Target, a DUF488 domain-containing protein from Archaea (possibly a single domain of it): MLKESYVAKLKTLPKNAIKIAVGYPSIFSPSNELLKQFNEIKNKLMKKGMAESEARKKAWQQTDFKQRYQKEINSKPDVITKLKEIKKLAEKEEVYLYCYCGKKPCHRFLLIDMIQKLKE

Starting binder, a 118-residue nanobody (VHH): QVQLVESGGGLVQAGGSLRLSCAASGSITKRNNMGWYRQAPGKERELVAAIESILGSAYYADSVKGRFTISRDNAKNTVYLQMNSLKPEDTAVYYCAAERYGGLFDYWGQGTQVTVSS

In silico complex, binder last:
């Protein structure tokens, strides 16, 4: 089974759960350029009084984060190989992809979707 | 109790190589993400390389890609940093670190000095 988590929830997971970091410094982390642009927009909106959850959604949309992140991952054959390893591992184990914080939207959900859609 | 001890630092001429070792207590390299960080005088500590515990995948800072290689030997509970084509800009104290719950590096060694002369 393939699920998501974050640091504050890791100690509540089953003892034999496999936990794989997908945030910085991980090969699955979004590029520094993408994260910088996302955070700049998010922080600007928050300075204007927007709630963080809403600011994240708008920054995600304005940076075209989903398509850009998927392109970054798909352009790296060695990373695709590791996604296939995760898919195979999740057939027999409880695998959790985790980031530092539990905020949404986040690339950890994109990774789960990409892994589930991998051929073979 | 986690202990991390770095070794292999020293003085080397530009273009040279060094191999850093991080000896860890227990089975730390198998169970934890491991990393190498460095700090030059007057600068913030920065990530150099990291190795993920489950997949064994390696992450590198852009400034060291192609020159540095992180590796581990789980039987010896040791993490290595092979540093090739060294530049004066690589001069720093290098720290080994281990991640306990996978989000922050919670355990740090005392550091080893690397000095690259021109």
């Amino acid at each position: 089974m393939l699920k998501e988590s974050y640091v504050a929830k890791l100690k509540t997971l089953p003892k034999n759960a496999i936990k794989i970091a997908v945030g910085y410094p991980s090969i699955f982390s979004p590029s520094n350029e993408l994260l910088k642009q996302f955070n700049e927009i998010k922080n600007k909106l928050m300075k204007k009084g927007m709630a963080e959850s809403e600011a994240r959604k708008k920054a995600w949309q304005q940076t075209d984060f989903k398509q850009r992140y998927q392109k970054e991952i798909n352009s790296k054959p060695d990373v695709i190989t590791k996604l296939k390893e995760i898919k195979k591992l999740a057939e027999k184990e409880e695998v959790y992809l985790y980031c530092y914080c539990g905020k949404k939207p986040c690339h950890r959900f994109l990774l789960i979707d990409m892994i589930q859609k991998l051929k073979e | 109790q986690v202990q991390l001890v770095e070794s292999g630092g020293g003085l080397v001429q530009a273009g040279g190589s060094l191999r850093l070792s991080c000896a860890a207590s227990g089975s730390i390299t198998k169970r934890n993400n491991m990393g190498w960080y460095r700090q030059a005088p007057g600068k913030e500590r920065e990530l150099v390389a990291a190795i993920e515990s489950i997949l064994g995948s390696a992450y590198y800072a852009d400034s060291v890609k192609g020159r540095f290689t992180i590796s581990r030997d789980n039987a010896k509970n040791t993490v290595y940093l092979q540093m090739n084509s060294l530049k004066p800009e690589d001069t720093a104290v290098y720290y080994c670190a281990a991640e306990r719950y996978g989000g922050l590096f919670d355990y740090w060694g005392q550091g080893t000095q690397v000095t690259v002369s021109s």

The site centred on a target loop, Y24 to F28, and the strand residues I18 to A21. Around these lay helical residues such as V7, L10, K82 and I86, along with Y98 on a strand and Y100 in a loop. The binder covered the target's P25 with framework L47, CDR2 A50 and Y59, and CDR3 F105. Its CDR2 residues I54, L55 and S57 lay against the stretch around target I20 and I27, while CDR3 reached target L10, Y98 and Y100. Numbering is sequential along each chain and follows no antibody scheme. All structures and outcomes here are computed predictions, and none was measured in an experiment.

E52->I + I54->V was predicted to be very harmful relative to the starting design, which was the running best. In the binder's CDR2, E52 had only grazed target K19, I20 and A21, while I54 had rested on I18 and I20. The mutant could not be placed reliably on the target. Valine may have been too short for that hydrophobic patch, but the loss of the charge at 52 could also have been responsible.

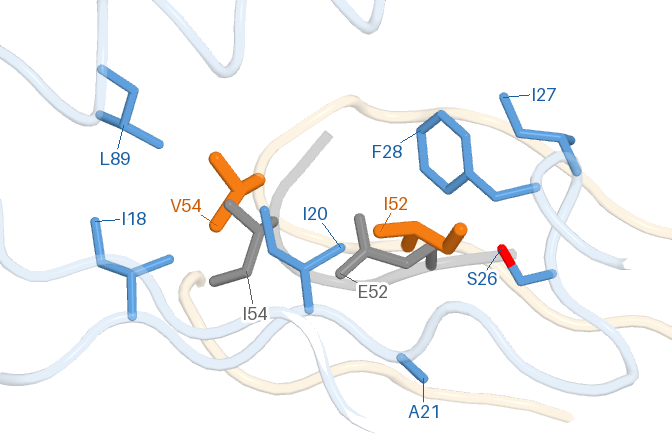
E52->I + I54->V beside target I18, I20 and A21, with old side chains in gray, new ones in orange and target residues in blue. The close-ups each come from a single predicted structure, whose polar contacts are dashed; some don't hold up in repeat predictions, and the text doesn't count them.

For N33->D + L104->R, the predicted effect was strongly negative. N33 in CDR1 had sat lightly against target A21 and Y98, and L104 in CDR3 had leaned on target Y100. Both replacements put a charge where a neutral side chain had met the target. No dependable binding mode emerged, and their separate effects could not be told apart.

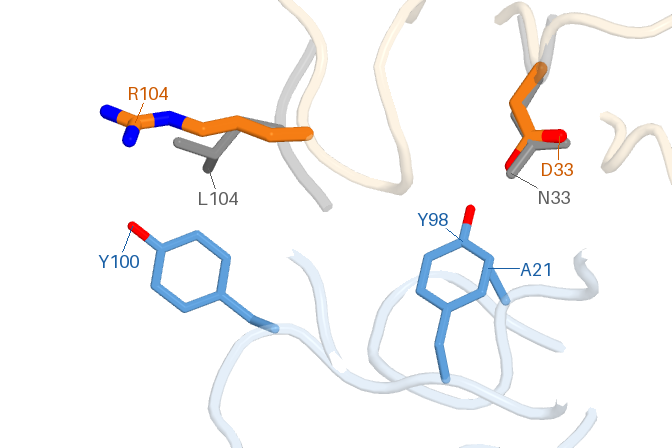
N33->D + L104->R overlaid on the earlier pose, near target A21, Y98 and Y100.

I54->L + G103->D was predicted to do severe harm. I54 had covered target I18 and I20, and G103 in CDR3 had brushed target V7, Y98 and Y100. Leucine moved the branch point of the first side chain, while aspartate added bulk and charge beside a largely nonpolar surface. Either could explain why the mutant's position became uncertain.

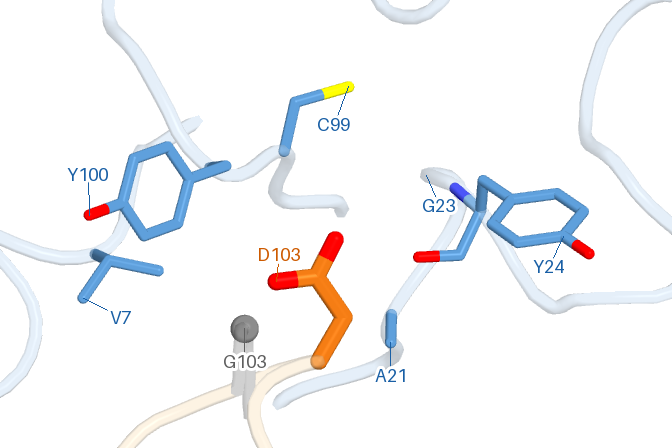
G103->D with target V7, A21, Y24 and Y100.

A50->L + Y101->W + L104->I had a large negative predicted effect. The binder's A50 had touched target P25, its Y101 had touched L10, and its L104 had touched Y100. All the new side chains were hydrophobic, yet the model found no convincing complex. This suggested that size and shape mattered as well as nonpolar character, though it did not show at which position.

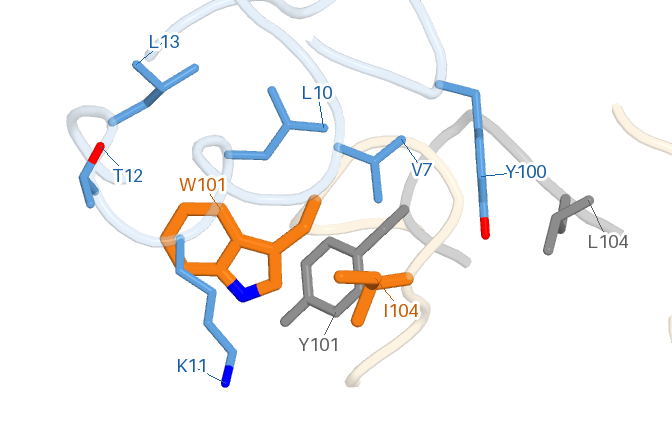
Y101->W + L104->I near target V7, L10, K11 and Y100.

S57->N on its own was predicted to be very harmful. The small CDR2 serine had nestled against target I27, and with asparagine there the binder had no reliable placement. A longer polar group may have been poorly suited to that hydrocarbon neighbour, since an amide needs hydrogen-bond partners that an isoleucine side chain cannot supply.

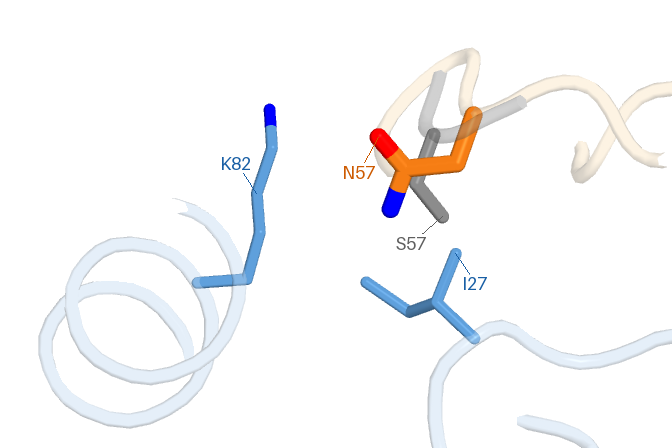
S57->N next to target I27 and K82.

The predicted effect of A50->D + Y59->N + G102->E was sharply negative. In the running best, A50 and Y59 both met target P25, with Y59 extending over Y24 and S26, and the backbone of G102 was hydrogen-bonded to target Y98. The mutant set an acid beside the proline, removed an aromatic ring and stiffened CDR3. Any of these might have caused the loss of a well-defined complex.

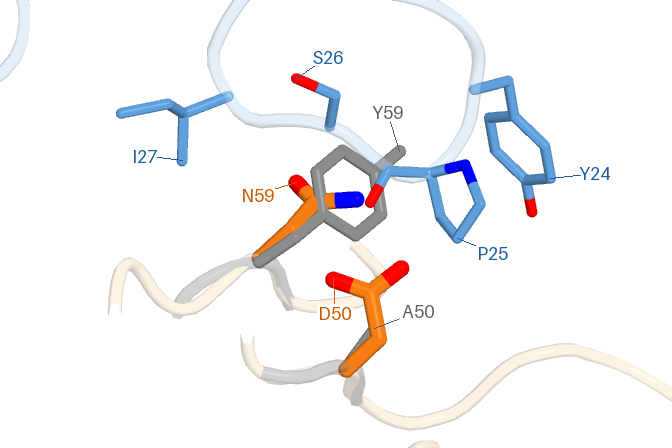
A50->D + Y59->N superimposed on the earlier pose, beside target Y24, P25, S26 and I27.

I54->L, this time alone, was predicted to be highly harmful. Isoleucine had fitted against target I18 and I20, whereas its isomer left the binding mode unresolved. Because the two are alike in volume and hydrophobicity, the likely cause was shape, either at the contact or within CDR2 itself. This replacement was also enough to account for the earlier result with G103->D, leaving that aspartate unjudged.

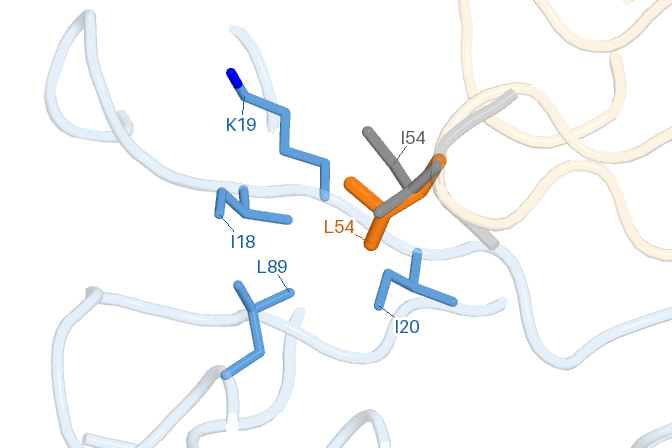
I54->L laid over the earlier pose, with target I18, K19, I20 and L89.

With L55->S, the predicted effect was heavily negative. L55 in CDR2 had filled a niche formed by target I20, F28, K82 and I86, and its backbone had made a hydrogen bond to K82. The mutant lacked a trustworthy pose. Serine could in principle offer the same backbone bond, so the missing leucine side chain was the more probable cause.

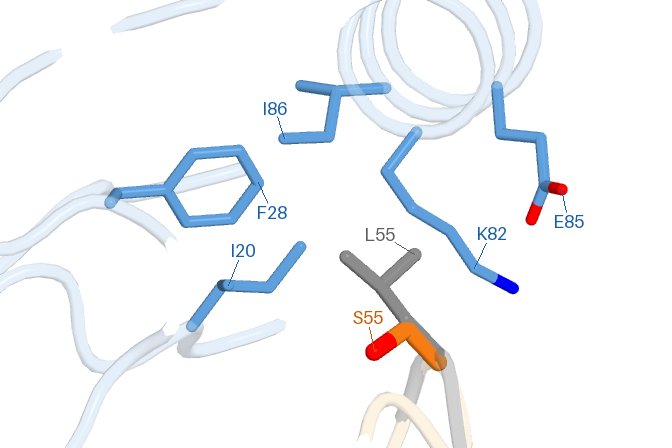
L55->S overlaid on the earlier pose, among target I20, F28, K82 and I86.

L55->F + G102->Q was predicted to be very harmful. Phenylalanine kept position 55 hydrophobic, but its flat, rigid ring may not have suited the space between target I20, F28 and I86. Glutamine displaced the glycine whose backbone had bonded to target Y98. The model could not settle on a complex, and neither replacement could be singled out.

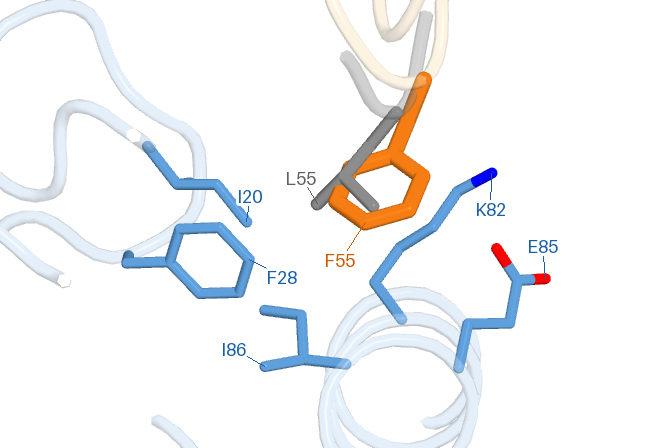
L55->F with target I20, F28, K82, E85 and I86.

For L55->R + Y59->F + G102->N, the predicted effect was negative and large. Arginine brought a positive charge to the mostly nonpolar niche beside target K82, phenylalanine removed the hydroxyl from the ring over target Y24 to S26, and asparagine altered the glycine at target Y98. The binder's placement was too uncertain to read new contacts from. The arginine was a plausible cause, although it was not isolated.

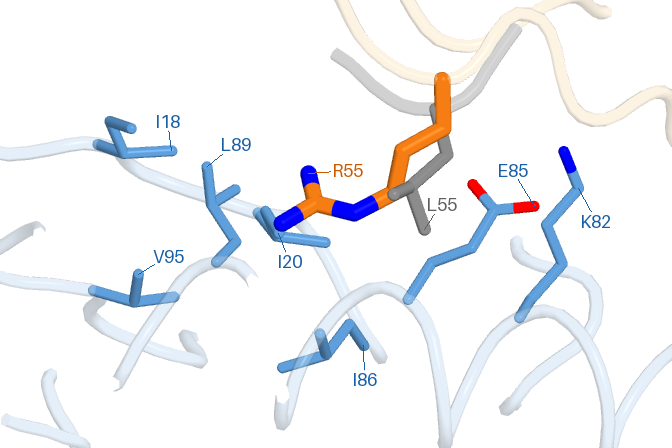
L55->R superimposed on the earlier pose, near target I20, K82, E85 and I86.

Y59->R + F105->I was predicted to be severely harmful. The binder's Y59 had spanned target Y24, P25 and S26, and its F105 had met P25 from CDR3. Aromatic faces often stack well on proline, so removing both rings may have undermined this part of the interface. No credible docked arrangement remained.

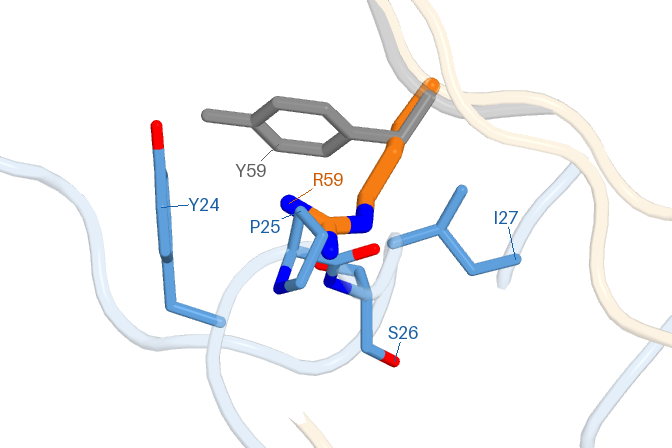
Y59->R laid over the earlier pose, alongside target Y24, P25, S26 and I27.

A58->G + R100->S was predicted to be helpful, and this mutant became the running best. Position 58 in CDR2 only grazed target I27 both before and after, and neither arginine nor serine at the binder's position 100 held a steady contact. The contacts therefore did not explain the gain. Smaller side chains might have let the loops settle more comfortably, but neither replacement was tested alone.

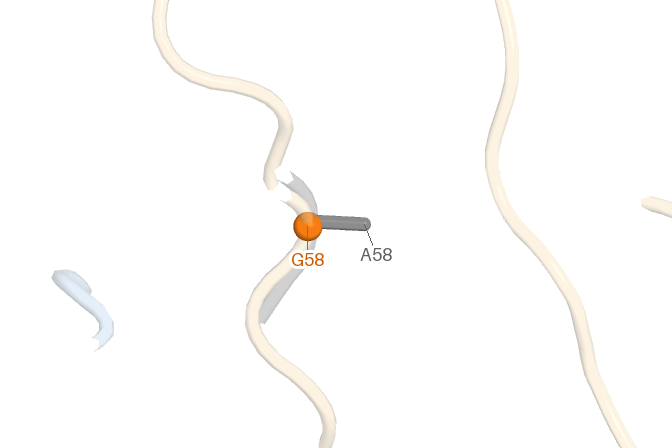
A58->G, with no target residue close enough to be drawn.

N33->D, made alone on the new running best, had a strongly negative predicted effect. The asparagine's contact with target A21 and Y98 had been faint, yet the aspartate mutant could not be positioned with any certainty. The side chains are almost the same size, so the added charge or altered hydrogen bonding was probably unfavourable in this particular background. The result also meant that L104->R need not have caused the harm predicted when the two were paired.

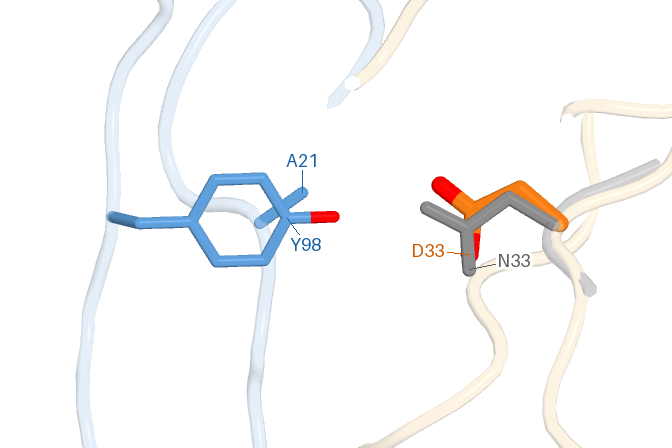
N33->D overlaid on the earlier pose, next to target A21 and Y98.

Y101->E was predicted to be helpful and was carried into the running best. By this stage the CDR3 tyrosine only skimmed target L10 and K19. Glutamate kept the light touch on L10, while elsewhere the binder's S57 lost a contact it had acquired with target K82. The ring was evidently dispensable. An acid might have suited the nearby target lysines K11 and K19, but no salt bridge appeared, and the contacts gave no clear reason for the improvement.

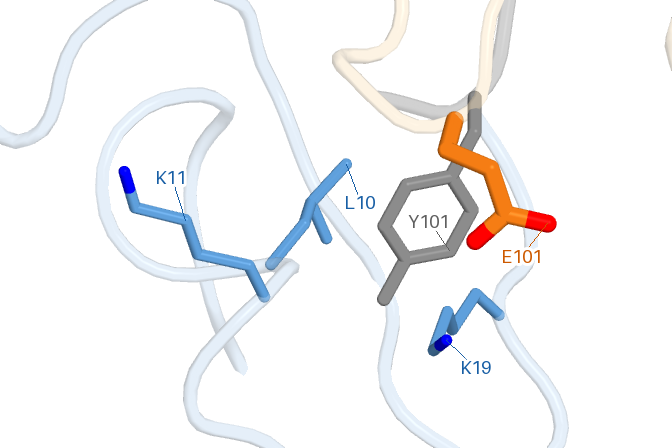
Y101->E near target L10, K11 and K19.

The predicted effect of N33->D + S53->G + E99->K was positive, making this mutant the running best. D33 brushed target A21 and Y98 just as asparagine had, and position 53 in CDR2 made no lasting contact in either form. In CDR3, K99 formed a hydrogen bond to target Y98, as E99 had before it. The contacts at these positions thus did not account for the gain.

The notable point was that D33, previously predicted to be very harmful, was now accommodated. One possible reading is that it had clashed electrostatically with the binder's own E99 and was better matched by K99. However, G53 arrived at the same time and E101 was also new since that test, so no single replacement could take the credit.

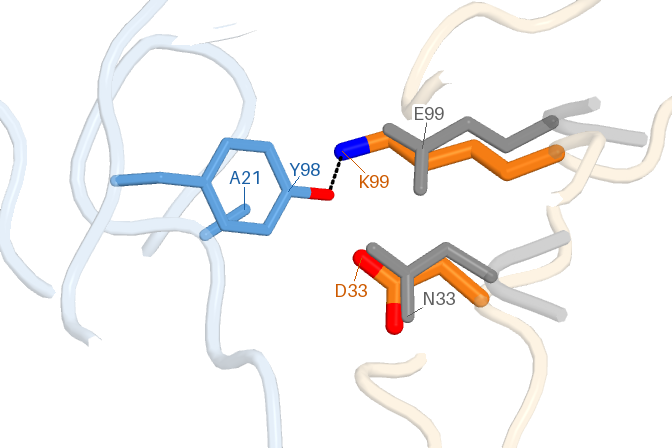
N33->D + E99->K beside target A21 and Y98.

D33->N + S57->R + Y59->M was predicted to be very harmful. In the running best, D33 lay lightly on target A21 and Y98, S57 touched I27 and once again K82, and Y59 covered Y24 to S26. The mutant had no reliable binding mode. Arginine close to target K82 could have been repelled, but the loss of the tyrosine ring and of the charge at 33 were also candidates.

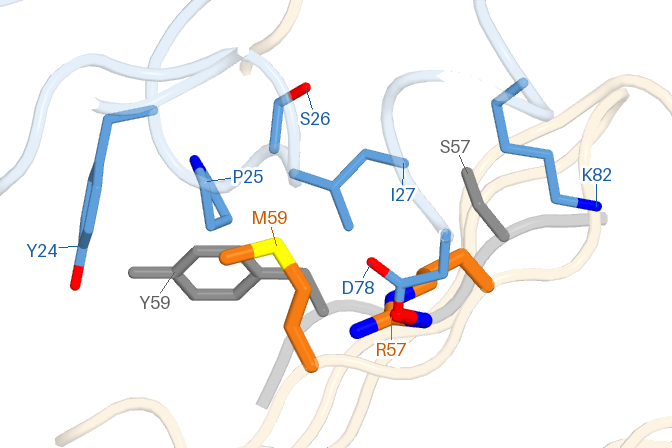
S57->R + Y59->M with target Y24, P25, S26, I27 and K82.

D33->E + Y59->M had a large negative predicted effect. The binder still docked, and methionine lay against target Y24, P25 and S26 as tyrosine had. The longer acid at 33 grazed target A21 and P25 instead of A21 and Y98, and the binder's K99 lost its hydrogen bond to Y98. Glutamate may have disturbed the arrangement around that target tyrosine, or a flexible methionine may have been a poorer cover for the loop than a ring.

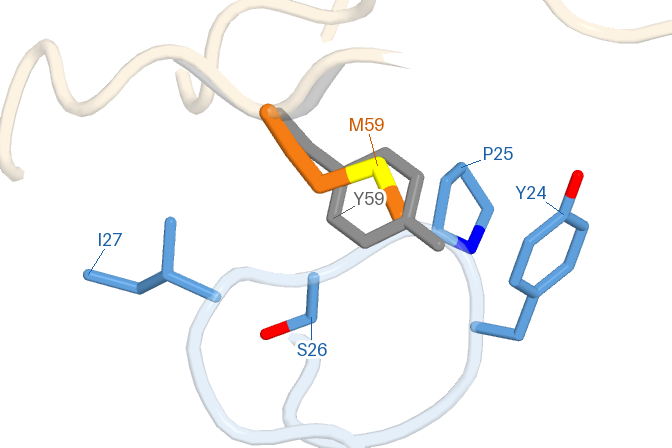
Y59->M against target Y24, P25, S26 and I27.

R31->V + S57->F + Y59->F was predicted to be harmful. In CDR1, valine gave up the arginine's slight contact with target I18. F57 added target F28 to the serine's contacts with I27 and K82, and F59 kept Y24 to S26 while also reaching I27. Elsewhere, the binder's N32 gained a hydrogen bond to the backbone of target K19, and L55 gained contact with target E85. However, I54 and L55 both came away from target I20, and L55 also left F28. The new bulk may have shifted CDR2 out of its hydrophobic seat, at a cost that the added contacts did not repay.

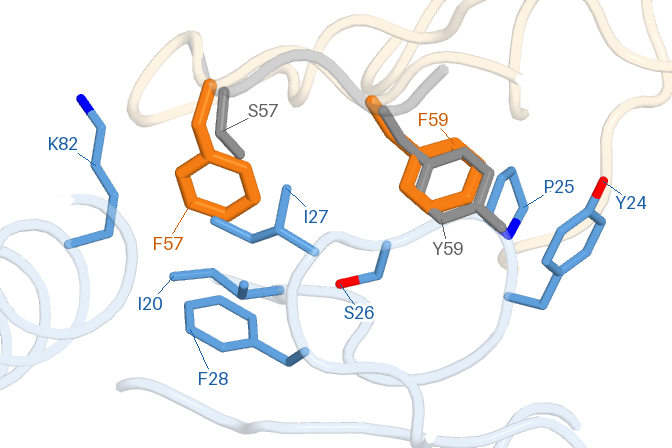
S57->F + Y59->F among target I20, P25, I27, F28 and K82.

The best design overall carried N33->D + S53->G + A58->G + E99->K + R100->S + Y101->E. Its modelled interface was confident, and the combined predicted effect relative to the start was strongly positive.

Final sequence: QVQLVESGGGLVQAGGSLRLSCAASGSITKRNDMGWYRQAPGKERELVAAIEGILGSGYYADSVKGRFTISRDNAKNTVYLQMNSLKPEDTAVYYCAAKSEGGLFDYWGQGTQVTVSS

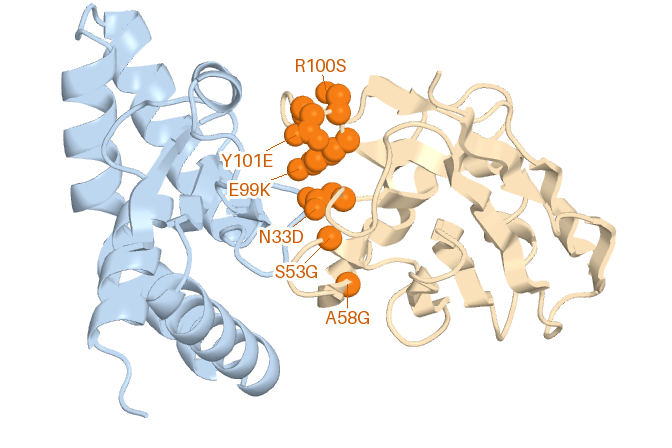
The whole final complex, with the target in pale blue, the binder in pale orange and the side chains that differ from the start as orange spheres.

Against this target, the predictions favoured preserving a closely fitted, mostly hydrophobic core. The clearest preferences in the binder were isoleucine at 54 against target I18 and I20, leucine at 55 among target I20, F28, K82 and I86, and a small serine at 57 beside target I27. Binder L47, A50, Y59 and F105 surrounded target P25, and L104 lay against target V7 and Y100. The case for keeping these was less direct, since L47 was never varied and the others changed only in combination.

The predicted gains came from residues at the margins of that core: small side chains at binder positions 53, 58 and 100, glutamate at 101, and D33 accompanied by K99, which hydrogen-bonded to target Y98. Of these, only E101 was shown to be helpful by itself. The predictions argued against reshaping I54, shrinking L55, putting a longer polar side chain at 57, or introducing D33 alone into a binder that still had E99. Mutants that replaced G102, removed the ring at 59 or drew CDR2 away from target I20 also fared worse, though each carried several replacements.